Mutations in a minibinder designed against a DUF3887 domain-containing protein

The target was a DUF3887 domain-containing protein from Mycobacteriaceae.

Target sequence: MLPDQVALATLDEIVRGDYPAAAADFNPTMQSLLPTQALQQSWDLYQQVFGAYQSHGVPENIQRGDVTVVNVPLQMTRRPGQFRLSVQPDGTVASLTFLKEGVPVP

Starting binder sequence: MSVEELVEKVRKINPGAVKEVKIENDEEKGREEIIIELEYGKDSKYAVIFYSDSDKEPEYLSEEELEKAKNLAKILLKLLLEKLENQ

In silico complex, binder last:
Amino acid sequence: MLPDQVALATLDEIVRGDYPAAAADFNPTMQSLLPTQALQQSWDLYQQVFGAYQSHGVPENIQRGDVTVVNVPLQMTRRPGQFRLSVQPDGTVASLTFLKEGVPVP
Amino acid sequence: MSVEELVEKVRKINPGAVKEVKIENDEEKGREEIIIELEYGKDSKYAVIFYSDSDKEPEYLSEEELEKAKNLAKILLKLLLEKLENQ
Repeated sequence: MLPDQVALATLDEIVRGDYPAAAADFNPTMQSLLPTQALQQSWDLYQQVFGAYQSHGVPENIQRGDVTVVNVPLQMTRRPGQFRLSVQPDGTVASLTFLKEGVPVP
Repeated sequence: MSVEELVEKVRKINPGAVKEVKIENDEEKGREEIIIELEYGKDSKYAVIFYSDSDKEPEYLSEEELEKAKNLAKILLKLLLEKLENQ
């Protein structure tokens, strides 16, 4: 699956509240550090601060060595945000971040 | 255990594993910050929410939002600490 397809599928699963499905593509380290309950609490807090999720924009892929960073713009009811994932060559997720708009990729 | 105590424990084992934990309303900067940025190895990172400078009017976090952010930080730091202690 292409990196932007992974990111959009993961976002859709989070938005639907299917946190086990969202975490299924995590590499083993991410699964232990961001289990489904922690992922849910992170998303809930993000929406409390940014408002309810409305829609997403077009993903942008940025190559950083072997890893593809995918930025997905988010439209929320209070202020816009970003959903950022990094995807390893084997198709697994190595990082996941909920961000405000405008945070550059390091 | 406080967020601060957990950060210190994690940093004793792996000084680079906590990039930044900052959960506050910064009245001097006119912005709110929830930053929980953790890293295990070079390939696994987690950050929840980040506010930066904006031209827009600042919106401050409620006491409830700050408490939820601190609780989330504790959960994530405890998981990271456990992983570091068991490696």

All structures and binding outcomes described here were computed predictions, not measurements.

The first mutant of the binder was E59A+L72K+L79Y. In the parent sequence, meaning the best design so far, E59 formed a salt bridge with target R79, while L72 and L79 lay against target S42 and P35, respectively. The modelled interface deteriorated sharply. A59 scarcely reached target R79, K72 met target D44 and L45, and Y79 added a hydrogen bond to target Q37. The lost charge pair or the new charge on the binder's helical face may have been responsible.

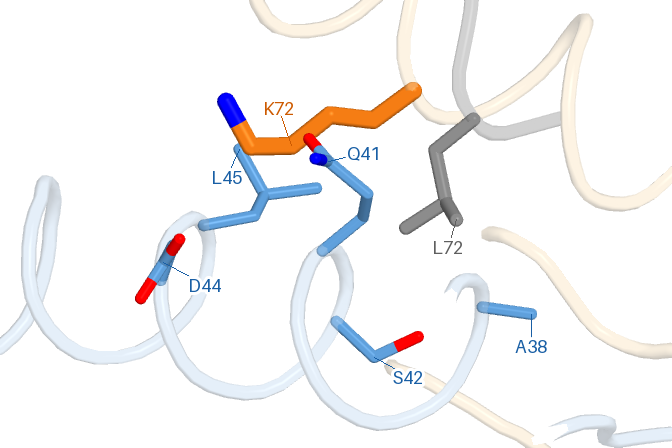
L72K near target A38, Q41, S42, D44 and L45, with the old side chain in gray, the new one in orange and target residues in blue. Throughout, dashed lines are the polar contacts of just the one model drawn; the description keeps to bonds found in a majority of the models.

Y46H+K83L replaced a strand tyrosine that grazed target L96 and a helix lysine that rested on target T29 and L33. It was predicted to be neutral. H46 found no lasting partner, while L83 retained target L33, suggesting that a hydrocarbon chain could serve there without a positive charge.

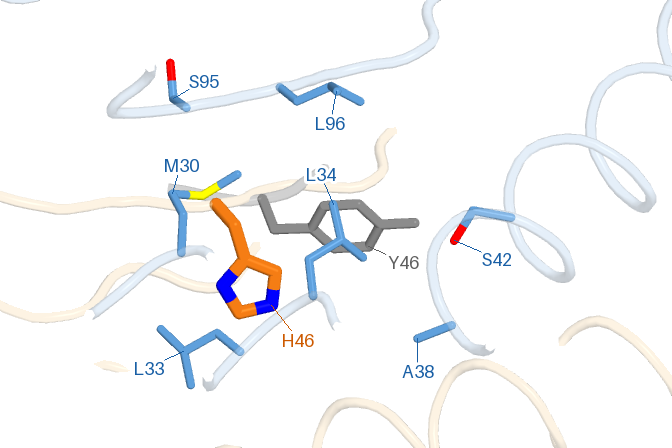
Y46H with target M30, L33, L34, A38, S42, S95 and L96.

Y46W+F50L changed the same tyrosine and a phenylalanine only loosely associated with target F98, L99 and K100. The modelled interaction was about as strong as before. W46 contacted target S95 and made a backbone hydrogen bond with target A94, while L50 remained marginal. Binder K45 lost its backbone bond to target L96, perhaps cancelling the gain.

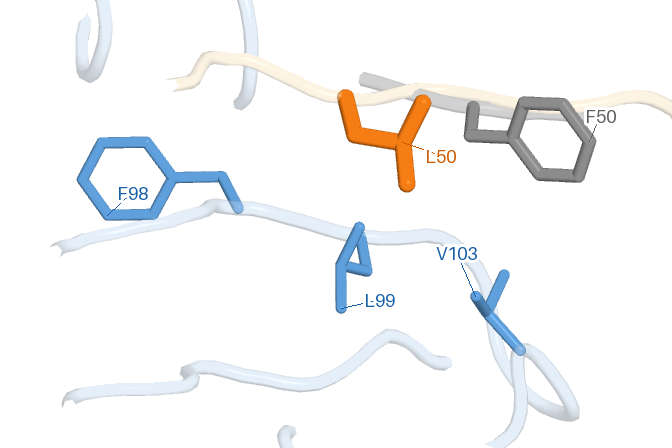
F50L near target F98, L99 and V103, with the old binder superimposed on the new pose.

In Y40K+A47K+E64R, the original Y40 covered target T29 and L33, A47 lay against target T97 and paired with the backbone of target F98, and E64 brushed target Q48. The combination was predicted to be strongly deleterious. The binder could no longer be placed reliably, so its contacts were unknown. A long lysine crowding the strand pairing and the loss of the aromatic ring were both plausible causes.

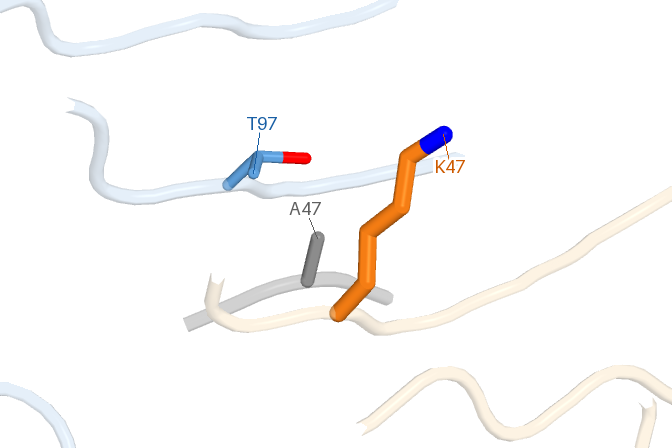
A47K beside target T97.

Y51V+K68S shortened a tyrosine lying along target K100 and a lysine hydrogen-bonded to target Q48. The modelled interface held steady. V51 had no persistent contact and S68 only skimmed target L45 and Q48, but binder A69 and L72 picked up target L45 and Q41, respectively, which may have compensated.

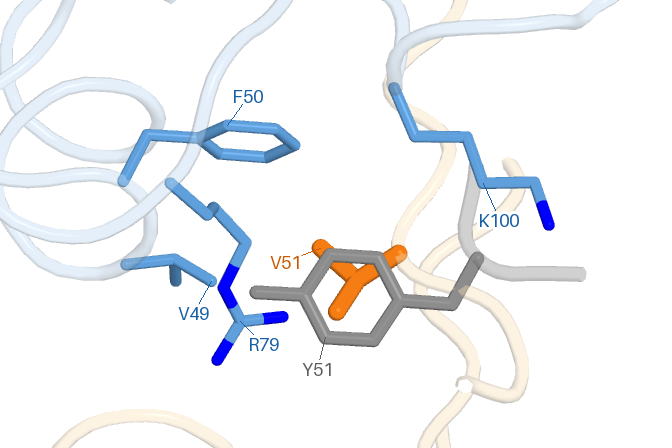
Y51V with target V49, F50, R79 and K100.

L79N+K83N put amides on the binder helix, where L79 had met target P35 and K83 had met target T29 and L33. Little changed in the modelled interaction. N79 still reached target P35, whereas N83 just grazed target S32. This end of the helix apparently accepted neutral polar side chains.

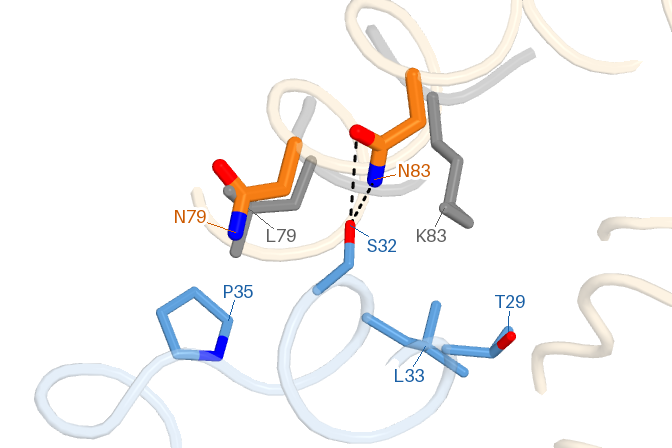
L79N and K83N with target T29, S32, L33 and P35.

E65D+I75V trimmed two helix residues. E65 had lain against target Q48 and formed a salt bridge with target R78, while I75 sat at the fringe of target A38 and Q41. The modelled interaction became much weaker. Neither replacement kept a stable contact, and binder K45 and L80 lost their links to target L96 and L33, respectively. Aspartate may have been too short and polar to sit against target Q48, although its effect was not isolated.

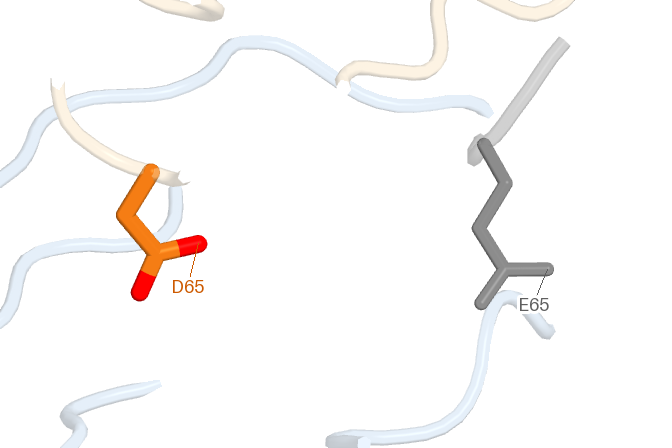
E65D with the old binder superimposed on the new pose and no target residue close enough to draw.

I49N+L61F altered a strand residue whose backbone bonded to target F98 and a loop residue touching target V49. The predicted effect was neutral. F61 preserved the hydrophobic contact, but N49 only skirted target L45, Y46 and F98, and binder E32 lost its salt bridge with target R79. New contacts from binder L72 to target A38 and Q41 possibly offset these losses.

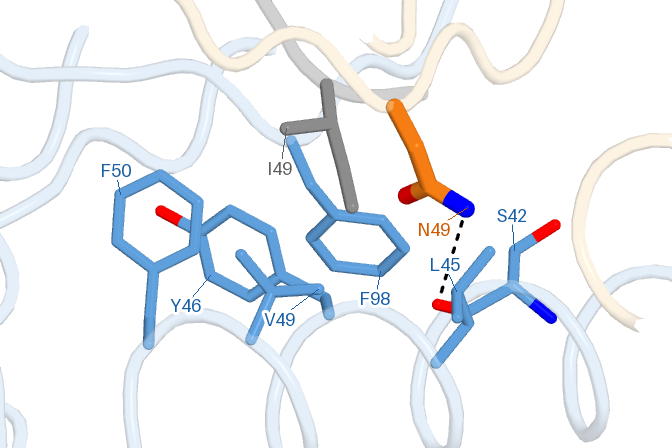
I49N with target S42, L45, Y46, V49, F50 and F98.

K45P+E65I replaced a loop lysine whose backbone bonded to target A94 and L96, and the glutamate that engaged target Q48 and R78. The modelled interface improved, and this mutant became the parent sequence. P45 nestled against target M30 and L33, binder S44 took over the backbone bond to target A94, and binder D43 hydrogen-bonded to target T29. I65 kept target Q48 without the salt bridge, which was evidently dispensable. Proline may have stiffened the loop while covering a hydrophobic patch, but either mutation could have supplied the gain.

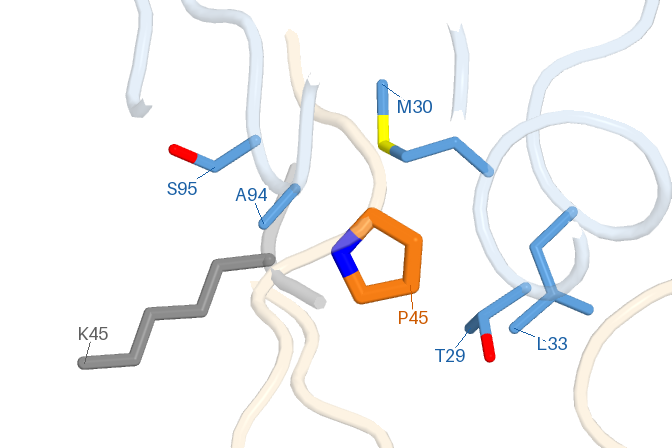
K45P with target T29, M30, L33, A94 and S95.

In the new parent sequence, I49 touched target L99, D53 formed a salt bridge with target K100, and I75 remained at the edge of target A38 and Q41. I49K+D53H+I75V left the modelled interface essentially unchanged. K49 lay along target T97 and L99 and bonded to the backbone of target F98, H53 rested on target K100, and V75 stayed peripheral. The tolerance of V75 here pointed to E65D as the likelier cause of the earlier decline.

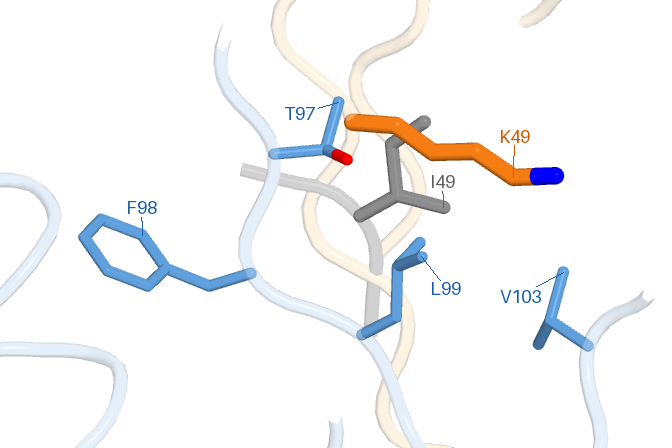
I49K with target T97, F98, L99 and V103.

S44P+F50L+I65T changed the serine bonded to the backbone of target A94, a phenylalanine now against target V49 and F50, and the isoleucine beside target Q48. The modelled interaction neither strengthened nor weakened appreciably. P44, which has no backbone NH, lost the bond, but L50 extended its contacts to target Y46 and T65 hydrogen-bonded to target Q48. Uncharged, branched side chains thus seemed acceptable at binder position 65.

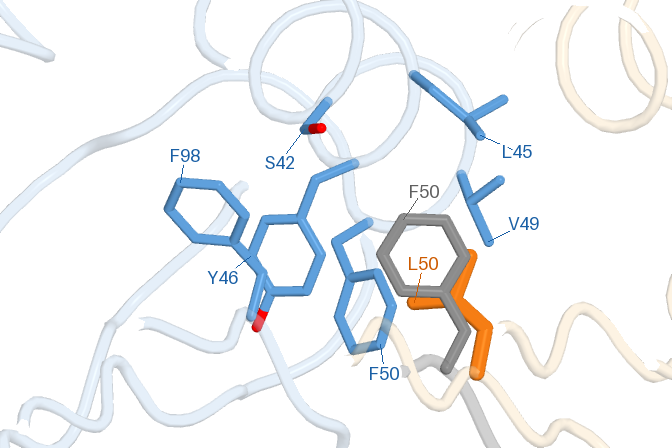
F50L with target S42, L45, Y46, V49, F50 and F98.

D55G+P58V involved loop residues with no regular contact with the target. It was predicted to be neutral. The replacements also stayed clear of the target. Binder D43 lost its hold on target T29, as in the two preceding mutants, suggesting that this contact mattered little.

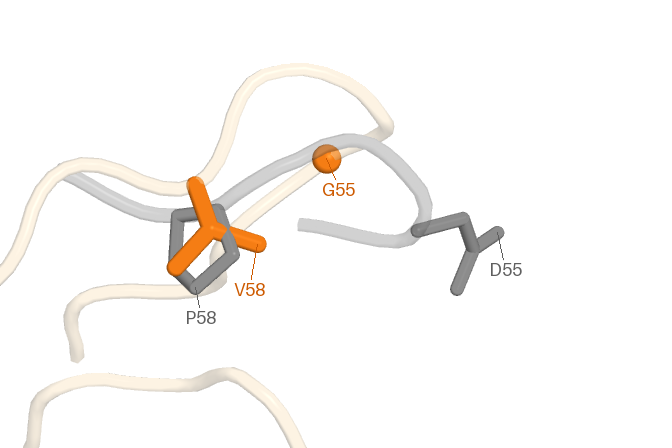
D55G and P58V with the old binder superimposed on the new pose and no target residue close enough to draw.

In G30K+E32A+Y46F, G30 and E32 had no stable target partner in the parent sequence, and Y46 only brushed target L34, L96 and T97. The modelled interaction got stronger, and all three mutations were carried forward. F46 settled against target L34, S42 and F98, whereas K30 and A32 made no lasting contact. Removing the hydroxyl probably let the ring fit this largely nonpolar site, though indirect effects of the other mutations could not be excluded.

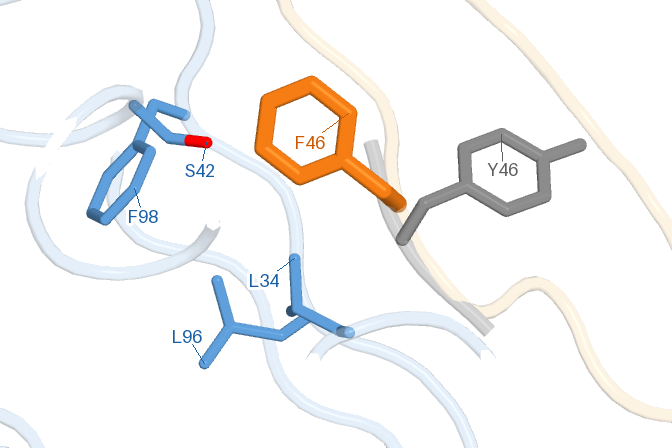
Y46F with target L34, S42, L96 and F98.

E59I+K83D replaced a glutamate that now bridged to target R78 and R79, and a lysine that lay on target T29 and L33 and hydrogen-bonded to target S32. The modelled interface deteriorated. I59 touched target R79 but could not pair with its charge, and D83 hardly reached target L33. Since leucine and asparagine had been tolerated at position 83, the lost salt bridges or the new negative charge seemed likelier causes than the absence of lysine.

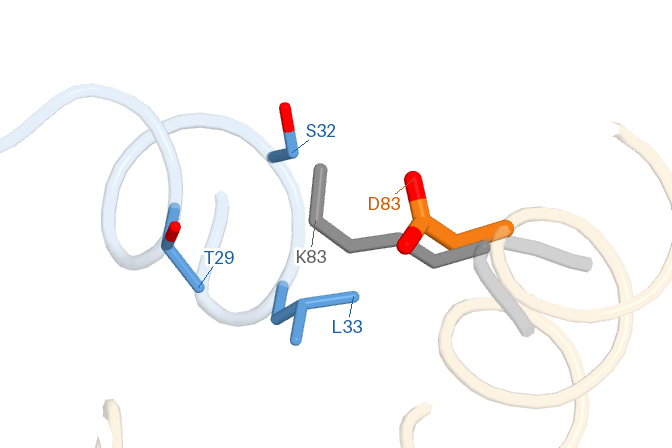
K83D with target T29, S32 and L33.

I34W+F46M enlarged a strand residue touching target L45 and removed the ring seated against target L34, S42 and F98. No clear change in binding was predicted. W34 spread across target L45, Y46 and V49, while M46 contacted target T97 instead of the ring's partners. Added hydrophobic coverage at one site may have balanced the loss at the other.

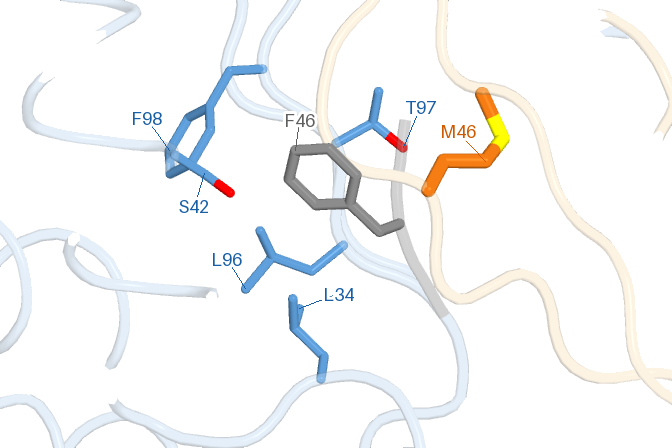
F46M with target L34, S42, L96, T97 and F98.

S44K+F50Y revisited the serine bonded to target A94 and the phenylalanine, which by now contacted target V49, F50 and R79. The modelled interface was comparable to that of the parent sequence. K44 made a hydrogen bond involving the backbone to target S95. Y50 kept the ring's contacts and added a hydrogen bond to target R79, so the hydroxyl appeared to fit without offering a net advantage.

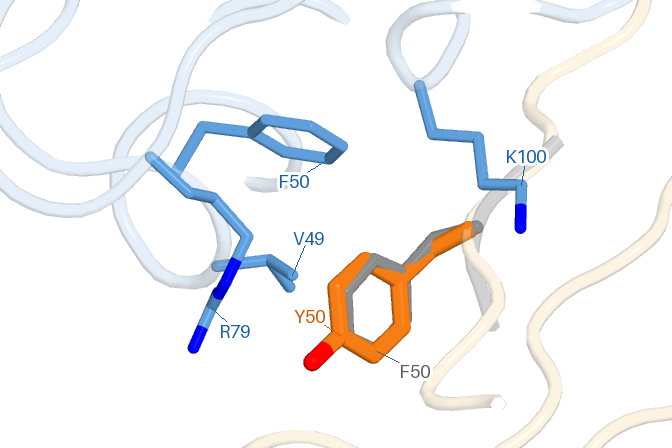
F50Y with target V49, F50, R79 and K100.

P45D+F50E introduced acids in place of the proline on target L33 and the ring against target V49, F50 and R79. The pair was predicted to be neutral. D45 formed a backbone bond with target A94, and E50 paired with the backbone of target F98 and K100 while touching target L99. Main-chain pairing may have made up for the lost hydrophobic contacts.

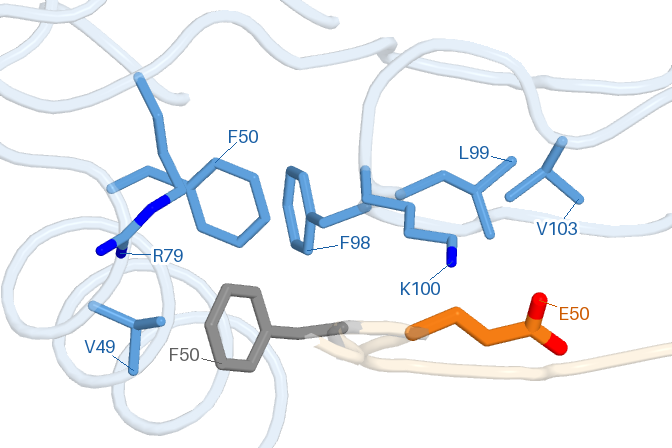
F50E with target V49, F50, R79, F98, L99, K100 and V103.

Y40W+A69L enlarged the tyrosine over target T29 and L33 and the alanine facing target L45. The combination was predicted to be deleterious. Both replacements kept those partners, but the binder shifted on the target and its D43 lost hydrogen bonds to target N27 and T29. The shift suggested that at least one site had little room for extra bulk.

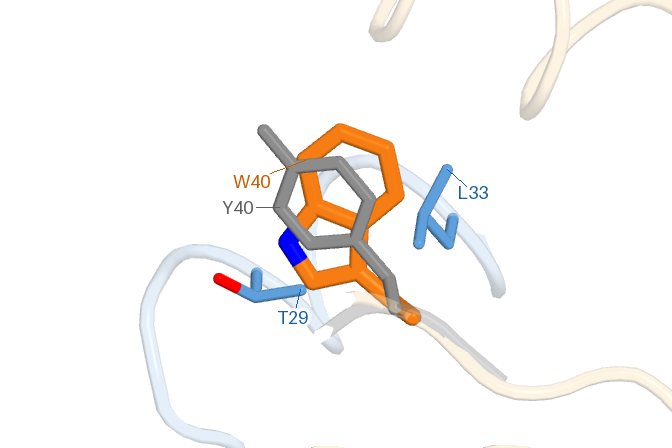
Y40W with target T29 and L33.

The best design overall carried G30K+E32A+K45P+Y46F+E65I. Its modelled interface was confidently placed and greatly improved over that of the starting binder.

Final binder sequence: MSVEELVEKVRKINPGAVKEVKIENDEEKKRAEIIIELEYGKDSPFAVIFYSDSDKEPEYLSEEILEKAKNLAKILLKLLLEKLENQ

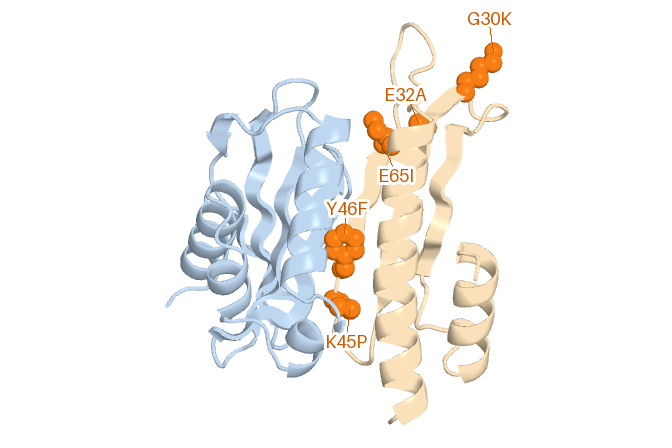
The final complex, with the target in pale blue, the binder in pale orange and side chains that differ from the start as orange spheres.

Taken together, the predictions favored a binder strand paired with the backbone of target F98 and K100 through positions 47 and 49, with a small alanine at 47 and more freedom of side chain at 49. Hydrophobic contacts flanked this pairing. Binder Y40, P45, L79 and L80 gathered around target L33, F46 met target L34 and F98, and I34, F50, L61 and A69 covered the target helix bearing L45, V49 and F50. Proline at 45 and phenylalanine at 46 arrived in the improving mutants, although each could be replaced in a suitable combination, and position 50 was permissive. The predictions also favored an uncharged, branched residue at 65 against target Q48, and glutamate at 59 facing target R78 and R79.

The changes to avoid, by prediction, were loss of that glutamate, lysine at 40, 47 or 72, aspartate at 65 or 83, and added bulk at 40 or 69. Each was tested only alongside other mutations, so these remained inferences from combinations.